# An antibody Fv against an Endogonaceae ribosomal protein/NADH dehydrogenase domain

The starting design is an antibody Fv that lies across the strands of its target, a ribosomal protein/NADH dehydrogenase domain-containing protein from Endogonaceae. None of these binders has been made or tested, and all structures and outcomes are computed.

Target sequence: MSKTALLERLTTGLGATKINPSVRKVSLVYSFKGKHNCMGAKHFRRRNLPRLRYANPSVEFIVTKSQVETIVPTLTIEFADETKKVFEVPRMRSEAICRQLLEVAAAESM

Starting design: VH: QVQLQQSGADLVRPGASVKLSCTASGFIFTKRYMHWVKQRPEQGLEWIGRIAPKNGNTKYAPKFQDKATLTADTSSNTAYLQLSSLTSEDTAVYYCGRGLHIDSWGQGTTLTVSS VL: DIVMTQSQKLMSTSVGDRVSITCKASQIIRITVAWYQQKPGQSPKPLIYLALIRFTGVPDRFTGSGSGTDFTLTINNVQSDDLADYFCLQDSSLPETFGAGTKLELK

Here is the predicted structure of the unmutated complex.
Amino acid sequence: MSKTALLERLTTGLGATKINPSVRKVSLVYSFKGKHNCMGAKHFRRRNLPRLRYANPSVEFIVTKSQVETIVPTLTIEFADETKKVFEVPRMRSEAICRQLLEVAAAESM
Amino acid sequence: QVQLQQSGADLVRPGASVKLSCTASGFIFTKRYMHWVKQRPEQGLEWIGRIAPKNGNTKYAPKFQDKATLTADTSSNTAYLQLSSLTSEDTAVYYCGRGLHIDSWGQGTTLTVSS
Amino acid sequence: DIVMTQSQKLMSTSVGDRVSITCKASQIIRITVAWYQQKPGQSPKPLIYLALIRFTGVPDRFTGSGSGTDFTLTINNVQSDDLADYFCLQDSSLPETFGAGTKLELK
Repeated sequence: MSKTALLERLTTGLGATKINPSVRKVSLVYSFKGKHNCMGAKHFRRRNLPRLRYANPSVEFIVTKSQVETIVPTLTIEFADETKKVFEVPRMRSEAICRQLLEVAAAESM
Repeated sequence: QVQLQQSGADLVRPGASVKLSCTASGFIFTKRYMHWVKQRPEQGLEWIGRIAPKNGNTKYAPKFQDKATLTADTSSNTAYLQLSSLTSEDTAVYYCGRGLHIDSWGQGTTLTVSS
Repeated sequence: DIVMTQSQKLMSTSVGDRVSITCKASQIIRITVAWYQQKPGQSPKPLIYLALIRFTGVPDRFTGSGSGTDFTLTINNVQSDDLADYFCLQDSSLPETFGAGTKLELK
């Protein structure tokens, strides 16, 4: 794959956007063995997260996967003022997970 | 190289007050919570409270609301724990800790309250 | 207040073993649970946060799991350097509360 083709994949689609600079860290946990509960979280990691990482290099993005089947997939957003938002995302589609992140982390228009 | 340097051991009499300090370096002091934690051998670790140094906002565990006062001085990057009306139950090691997840700890200050 | 119960006060182990230290919350909480290691005369050292995420520099033989009320720190291939006290901490609800600790010692 050429550098130009890779760059296009990272700069287009859901998640290819800057988020509020007050966001310091985004953490995603899910289970390899979580099946339907974690399928959307797994797809979010594969599809949307690379775009977010590319567009937001100052934000730390952490992914932790567990072998324990009973883990509830969880998205955590930590802000520069040390407040946080924690979302349990079982059975959510990857697009819905990404939109929930963007809703709470939208960049200010001005 | 985050560092939290705490004040030295102290020996005080019952009824007095004491102010323990925790001087921070290696990070932007106004961007991180500072926590205080009490440790006694038989009682384990007890969260006293936290302060946001930027604006002075505090949260306390209920059992410490009338015992502890947290302050911070952003010009010296120092957090303070003031303990009032000291009793033997206040004899403990006191730690400061940094951040939302307490990802760094000071070395501890031993306070002994003895008549 | 949320009580974090570490039912095993003392666990005996051997180098190379796998051990699991449990922490049970008195009510359902989110995964905002951390684990700390403490050796005699030292301050606590951070191991795990958000139930599963290792702090920077923590060996991968330390793993965390759990949700709801039941949280576990697992140490694979125990080393002599791992003999210490281990504490959980929750910050899902104020006040933040610690477990009473589990001492890991050599058989």

Numbering is sequential along each chain. Heavy-chain CDR-H1 and CDR-H3 meet the target's acidic E78 and E82, while light-chain CDR-L2 rests on the target's hydrophobic V29, I62 and I71. Light-chain CDR-L1 and CDR-L3 reach the strand carrying target K84 and V86. Each variant is compared with the parent, the best design up to that point.

## The acidic patch and the hydrophobic face

The first variant is heavy-chain H101->Y + light-chain L52->I. The CDR-H3 histidine hydrogen-bonds to and packs against target E78, and the CDR-L2 leucine touches target V29 and I71. After these edits, the binder is predicted to hold the target more tightly than the parent does, and both are kept. The tyrosine retains the E78 contacts and reaches target K84, while the isoleucine and neighbouring light-chain I53 add target T64. Broader packing may explain the gain, though this variant cannot divide the credit.

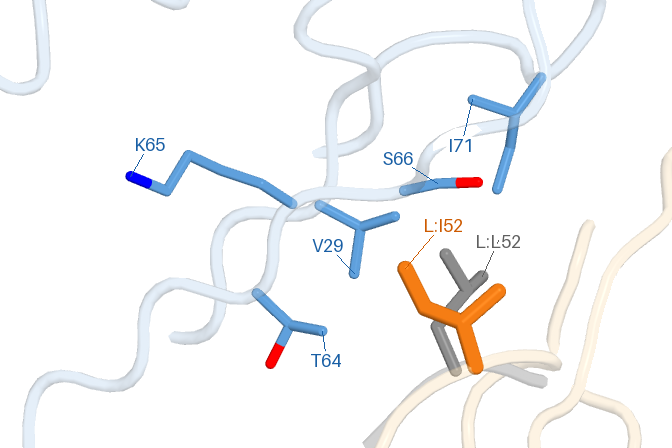
Light-chain L52->I near target V29, T64 and I71, with the old side chain gray, the new one orange and target residues blue. The close-ups each come from a single predicted structure, whose polar contacts are dashed; the text goes by what most predictions agree on, which may be fewer bonds.

Heavy-chain L100->F changes a CDR-H3 leucine that lies against target E78 and E82 and hydrogen-bonds to E82 through its backbone. Introducing it is predicted to lower binding sharply, so leucine stays. No reliable bound structure emerges; the rigid ring may be too bulky here.

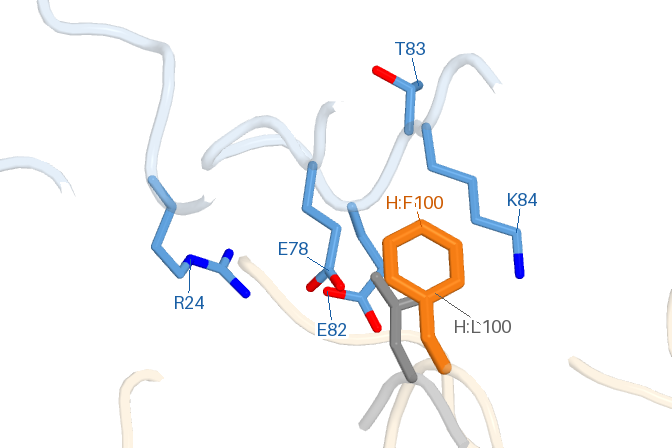
Heavy-chain L100->F near target E78, E82 and K84.

Heavy-chain Y33->R replaces a CDR-H1 tyrosine that packs on target E82 and makes a backbone hydrogen bond to it. With this edit, predicted affinity increases, and the variant becomes the parent. Arginine preserves those contacts and adds a hydrogen bond to the backbone of target D81. A polar, non-aromatic side chain may suit this acidic turn better than a ring.

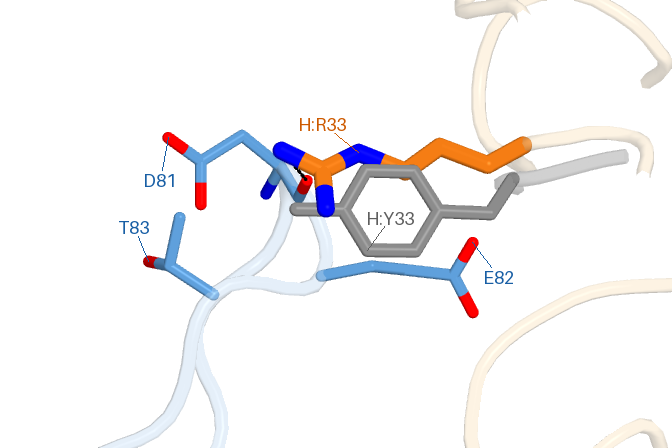
Heavy-chain Y33->R near target D81 and E82.

Heavy-chain L100->T + light-chain I53->L alters both the leucine on target E78 and E82 and the CDR-L2 isoleucine on target V29, I62 and T64. Once these edits are made, the modelled interaction is severely undermined, and neither is kept. The complex cannot be placed with confidence. Threonine offers less nonpolar surface and leucine branches differently from isoleucine, so either could be responsible.

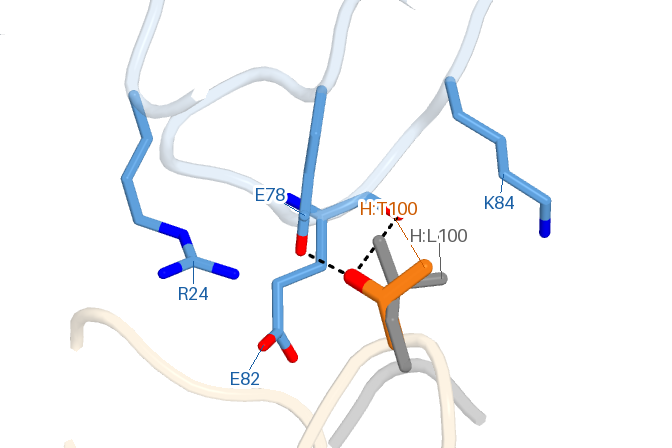
Heavy-chain L100->T near target E78, E82 and K84.

Heavy-chain Y101->H puts histidine back where tyrosine hydrogen-bonds to target E78 and packs on E78 and K84. Predicted affinity goes down, so tyrosine remains. Histidine holds E78 but no longer touches K84, suggesting that the larger ring helps by spanning both.

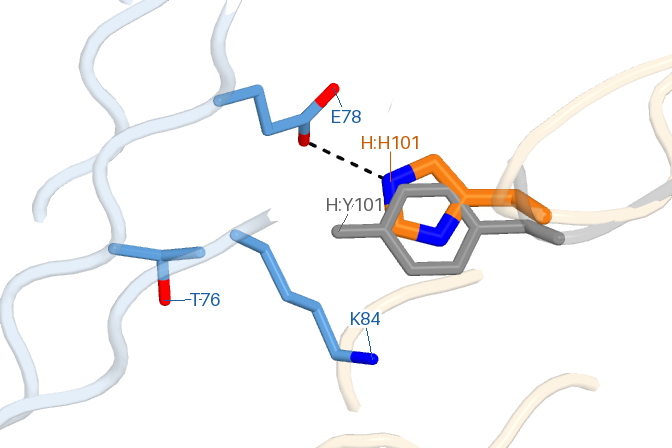
Heavy-chain Y101->H near target E78 and K84.

Light-chain I53->Y acts alone on the isoleucine covering target V29, I62 and T64. If it is introduced, the computed verdict is a large impairment, and the edit is dropped. Tyrosine hydrogen-bonds to the backbone of target L28 and V29, but its packing shifts from V29 to S27, and light-chain I31 also loses V29. The new bonds probably cannot repay the disrupted hydrophobic fit.

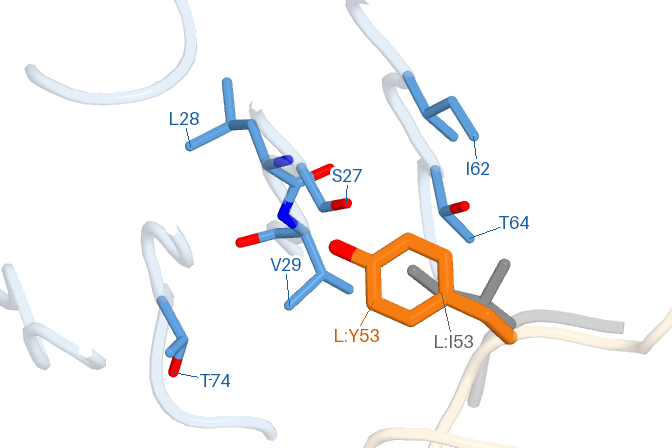
Light-chain I53->Y near target S27, L28, V29, I62 and T64.

Heavy-chain Y101->S removes the ring spanning target E78 and K84. After this edit, the binder is expected to hold on far more loosely, and the parent stands. The prediction yields no dependable binding arrangement. Serine has a hydroxyl too, but presumably lacks the reach and surface of either ring.

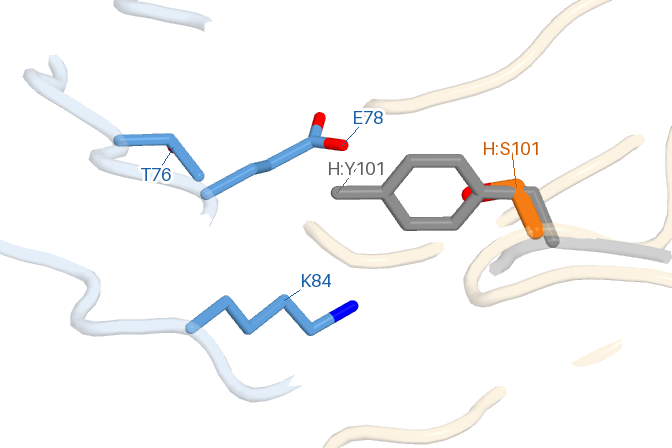
Heavy-chain Y101->S near target E78 and K84.

Heavy-chain R32->Y replaces a CDR-H1 arginine that packs on and forms a salt bridge with target E82, while sitting near the positive target R24. Introducing it lowers predicted binding, so arginine stays. Tyrosine keeps only the packing. The salt bridge appears to be worth more than relief from the nearby like charge.

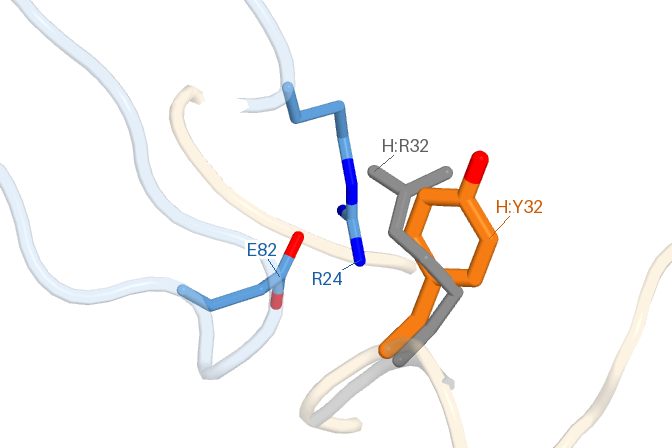
Heavy-chain R32->Y near target R24 and E82.

Heavy-chain G99->P changes a CDR-H3 glycine that only grazes target E82. With proline, predicted affinity decreases steeply, and the edit is discarded. Proline packs on E82 and heavy-chain R33 gains a salt bridge there, but heavy-chain L100 loses its backbone bond to E82 and heavy-chain Y101 leaves target K84. Proline's restricted backbone probably distorts the loop.

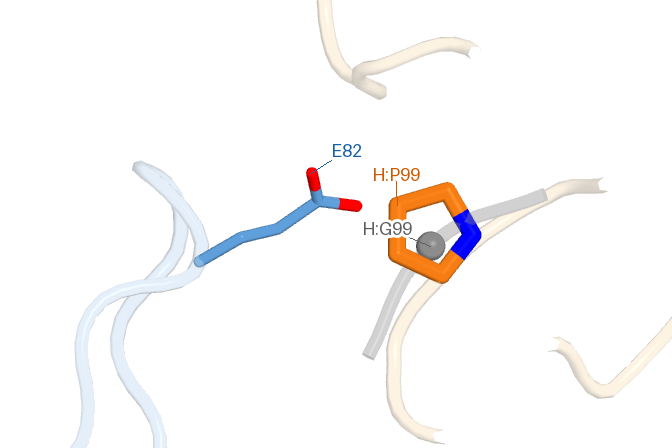
Heavy-chain G99->P near target E82.

## The light chain around target K84

Light-chain D91->Y replaces a CDR-L3 aspartate that has a salt bridge and a backbone hydrogen bond with target K84. Once it is made, the predicted interaction is greatly weakened, so aspartate stays. Tyrosine keeps the backbone bond and packs on K84, but cannot pair with its charge. Heavy-chain R32 also loses its salt bridge to target E82, and new hydrogen bonds elsewhere apparently fail to compensate.

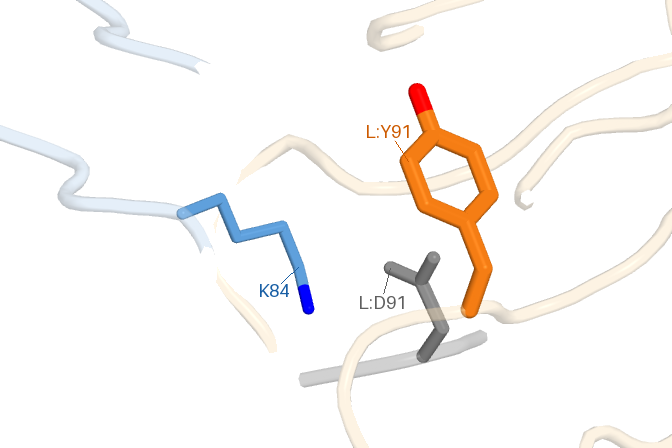
Light-chain D91->Y near target K84.

Next door, light-chain S92->D changes a serine with no lasting target contact. Predicted affinity goes up, and the edit joins the parent. The aspartate makes no steady contact either. Elsewhere, light-chain T32 gains target V86 and light-chain S67 bonds to the backbone of target T70, while the hydrogen bonds from heavy-chain R33 to target D81 and light-chain D91 to target K84 disappear. These mixed shifts do not clearly explain the gain.

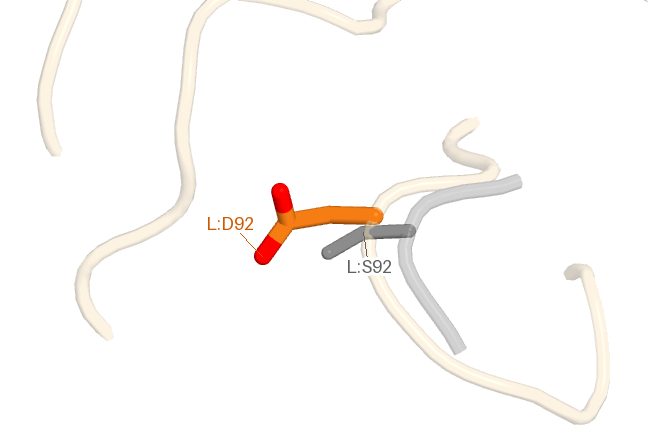
Light-chain S92->D, with no target residue close enough to be drawn.

Light-chain D91->F again replaces the salt-bridge partner of target K84. If it is introduced, the computed verdict is impairment, and the parent is unchanged. Phenylalanine packs on K84 and bonds to it through the backbone, while heavy-chain Y101 loses its packing on target E78 and K84. Both aromatic replacements suggest that this lysine prefers an opposite charge here.

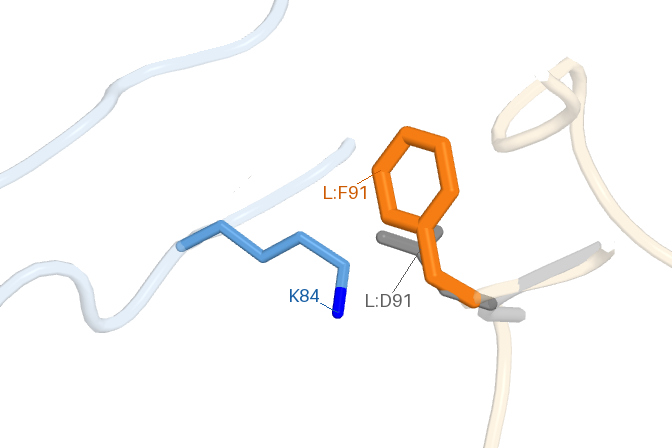
Light-chain D91->F near target K84.

Light-chain T32->S removes a methyl group from a CDR-L1 threonine that rests on target K84 and V86. After this edit, the binder is predicted to grip more tightly, and serine is carried forward. It trades that packing for a hydrogen bond to K84, and heavy-chain R33 regains the backbone of target D81. The smaller side chain may be freer to aim its hydroxyl at the lysine.

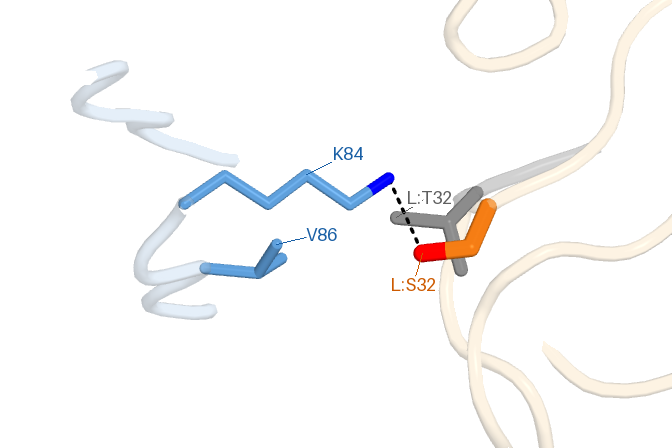
Light-chain T32->S near target K84 and V86.

## Around the rim of the interface

Light-chain Y49->I changes a framework tyrosine that hydrogen-bonds to and lies against target K25. Introducing it is expected to lower binding, so tyrosine is retained. Isoleucine scarcely reaches K25, probably because it is shorter, and it has no hydroxyl to offer.

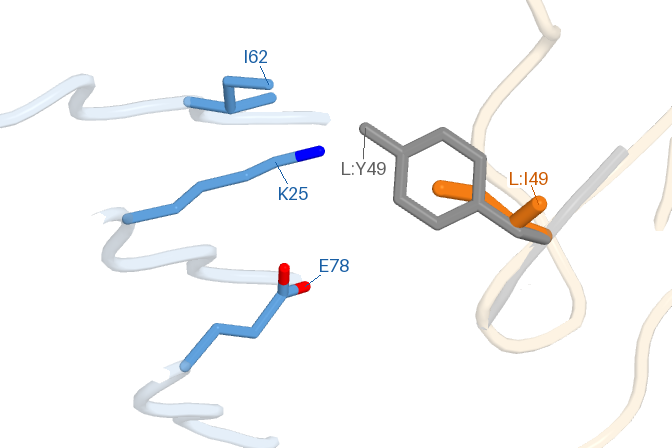
Light-chain Y49->I near target K25, I62 and E78.

Light-chain R30->K alters a CDR-L1 arginine that bonds to the backbone of target V86 and packs on V86 and E88. In the event of this edit, predicted affinity stays about level, and the parent keeps arginine. Lysine makes the same contacts, so either long, positive side chain seems adequate.

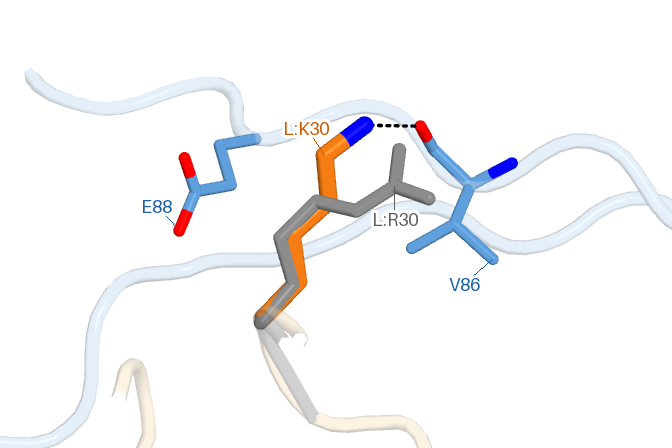
Light-chain R30->K near target V86 and E88.

Heavy-chain R33->L + light-chain L50->R replaces the arginine on target D81 and E82 and a CDR-L2 leucine on target T76. Once these edits are made, the modelled interaction is much weaker, and both are dropped. The new leucine loses the D81 bond. The new arginine hydrogen-bonds to T76 but sits near the positive K84, which loses its bond to light-chain S32. Repulsion is plausible, though neither edit is isolated.

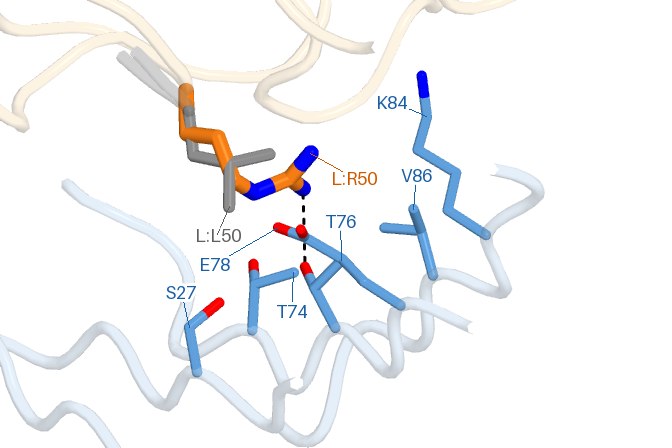
Light-chain L50->R near target T74, T76, E78 and K84.

Heavy-chain R33->N shortens that same arginine, which bonds to target D81 and E82 and packs on E82. Predicted affinity stays about the same, and arginine remains. Asparagine keeps only the backbone bond to E82, suggesting that neither the positive charge nor the D81 contact is essential.

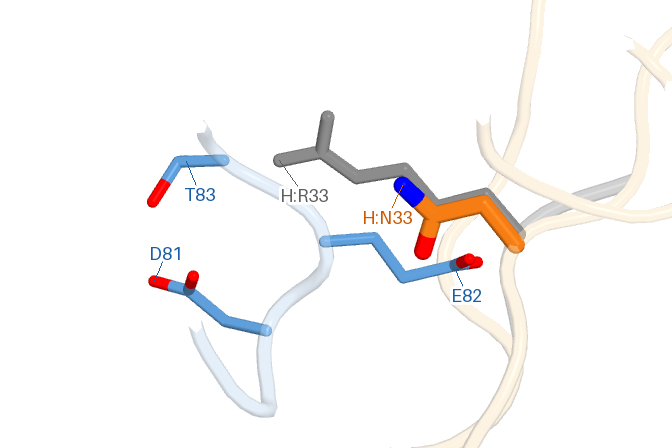
Heavy-chain R33->N near target D81 and E82.

## What this target wants from a binder

The best design carries heavy-chain Y33->R + H101->Y and light-chain T32->S + L52->I + S92->D. Its interface is confidently modelled, and it is predicted to bind far better than the start.

Best design: VH: QVQLQQSGADLVRPGASVKLSCTASGFIFTKRRMHWVKQRPEQGLEWIGRIAPKNGNTKYAPKFQDKATLTADTSSNTAYLQLSSLTSEDTAVYYCGRGLYIDSWGQGTTLTVSS VL: DIVMTQSQKLMSTSVGDRVSITCKASQIIRISVAWYQQKPGQSPKPLIYLAIIRFTGVPDRFTGSGSGTDFTLTINNVQSDDLADYFCLQDDSLPETFGAGTKLELK

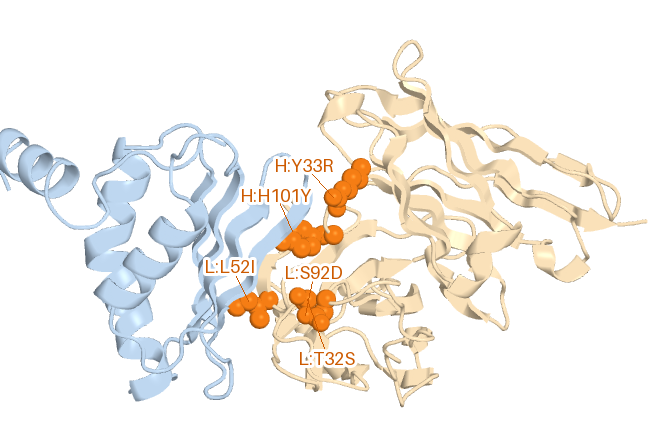
The whole final complex, with the target pale blue, the binder pale orange and side chains that differ from the start as orange spheres.

At target E78 and E82, the predictions favor heavy-chain R32 for its salt bridge, a polar arginine or asparagine at heavy-chain 33, and a CDR-H3 with flexible G99, aliphatic L100 and a Y101 ring reaching across to target K84.

Around that lysine, they favor negative light-chain D91 and small, hydrogen-bonding light-chain S32; light-chain D92 helps for unclear reasons. Elsewhere on the light chain, I53 suits the hydrophobic face at target V29 and I62, Y49 suits target K25, and position 30 accepts arginine or lysine. Light-chain I52 fits, but its own contribution is unresolved.

The predictions argue against aromatic rings at heavy-chain 32 and 100 or light-chain 53 and 91, proline at heavy-chain 99, a smaller residue at heavy-chain 101 and, more tentatively, positive charge near target K84. Extra contacts are a poor bargain when they cost a salt bridge or disturb close packing.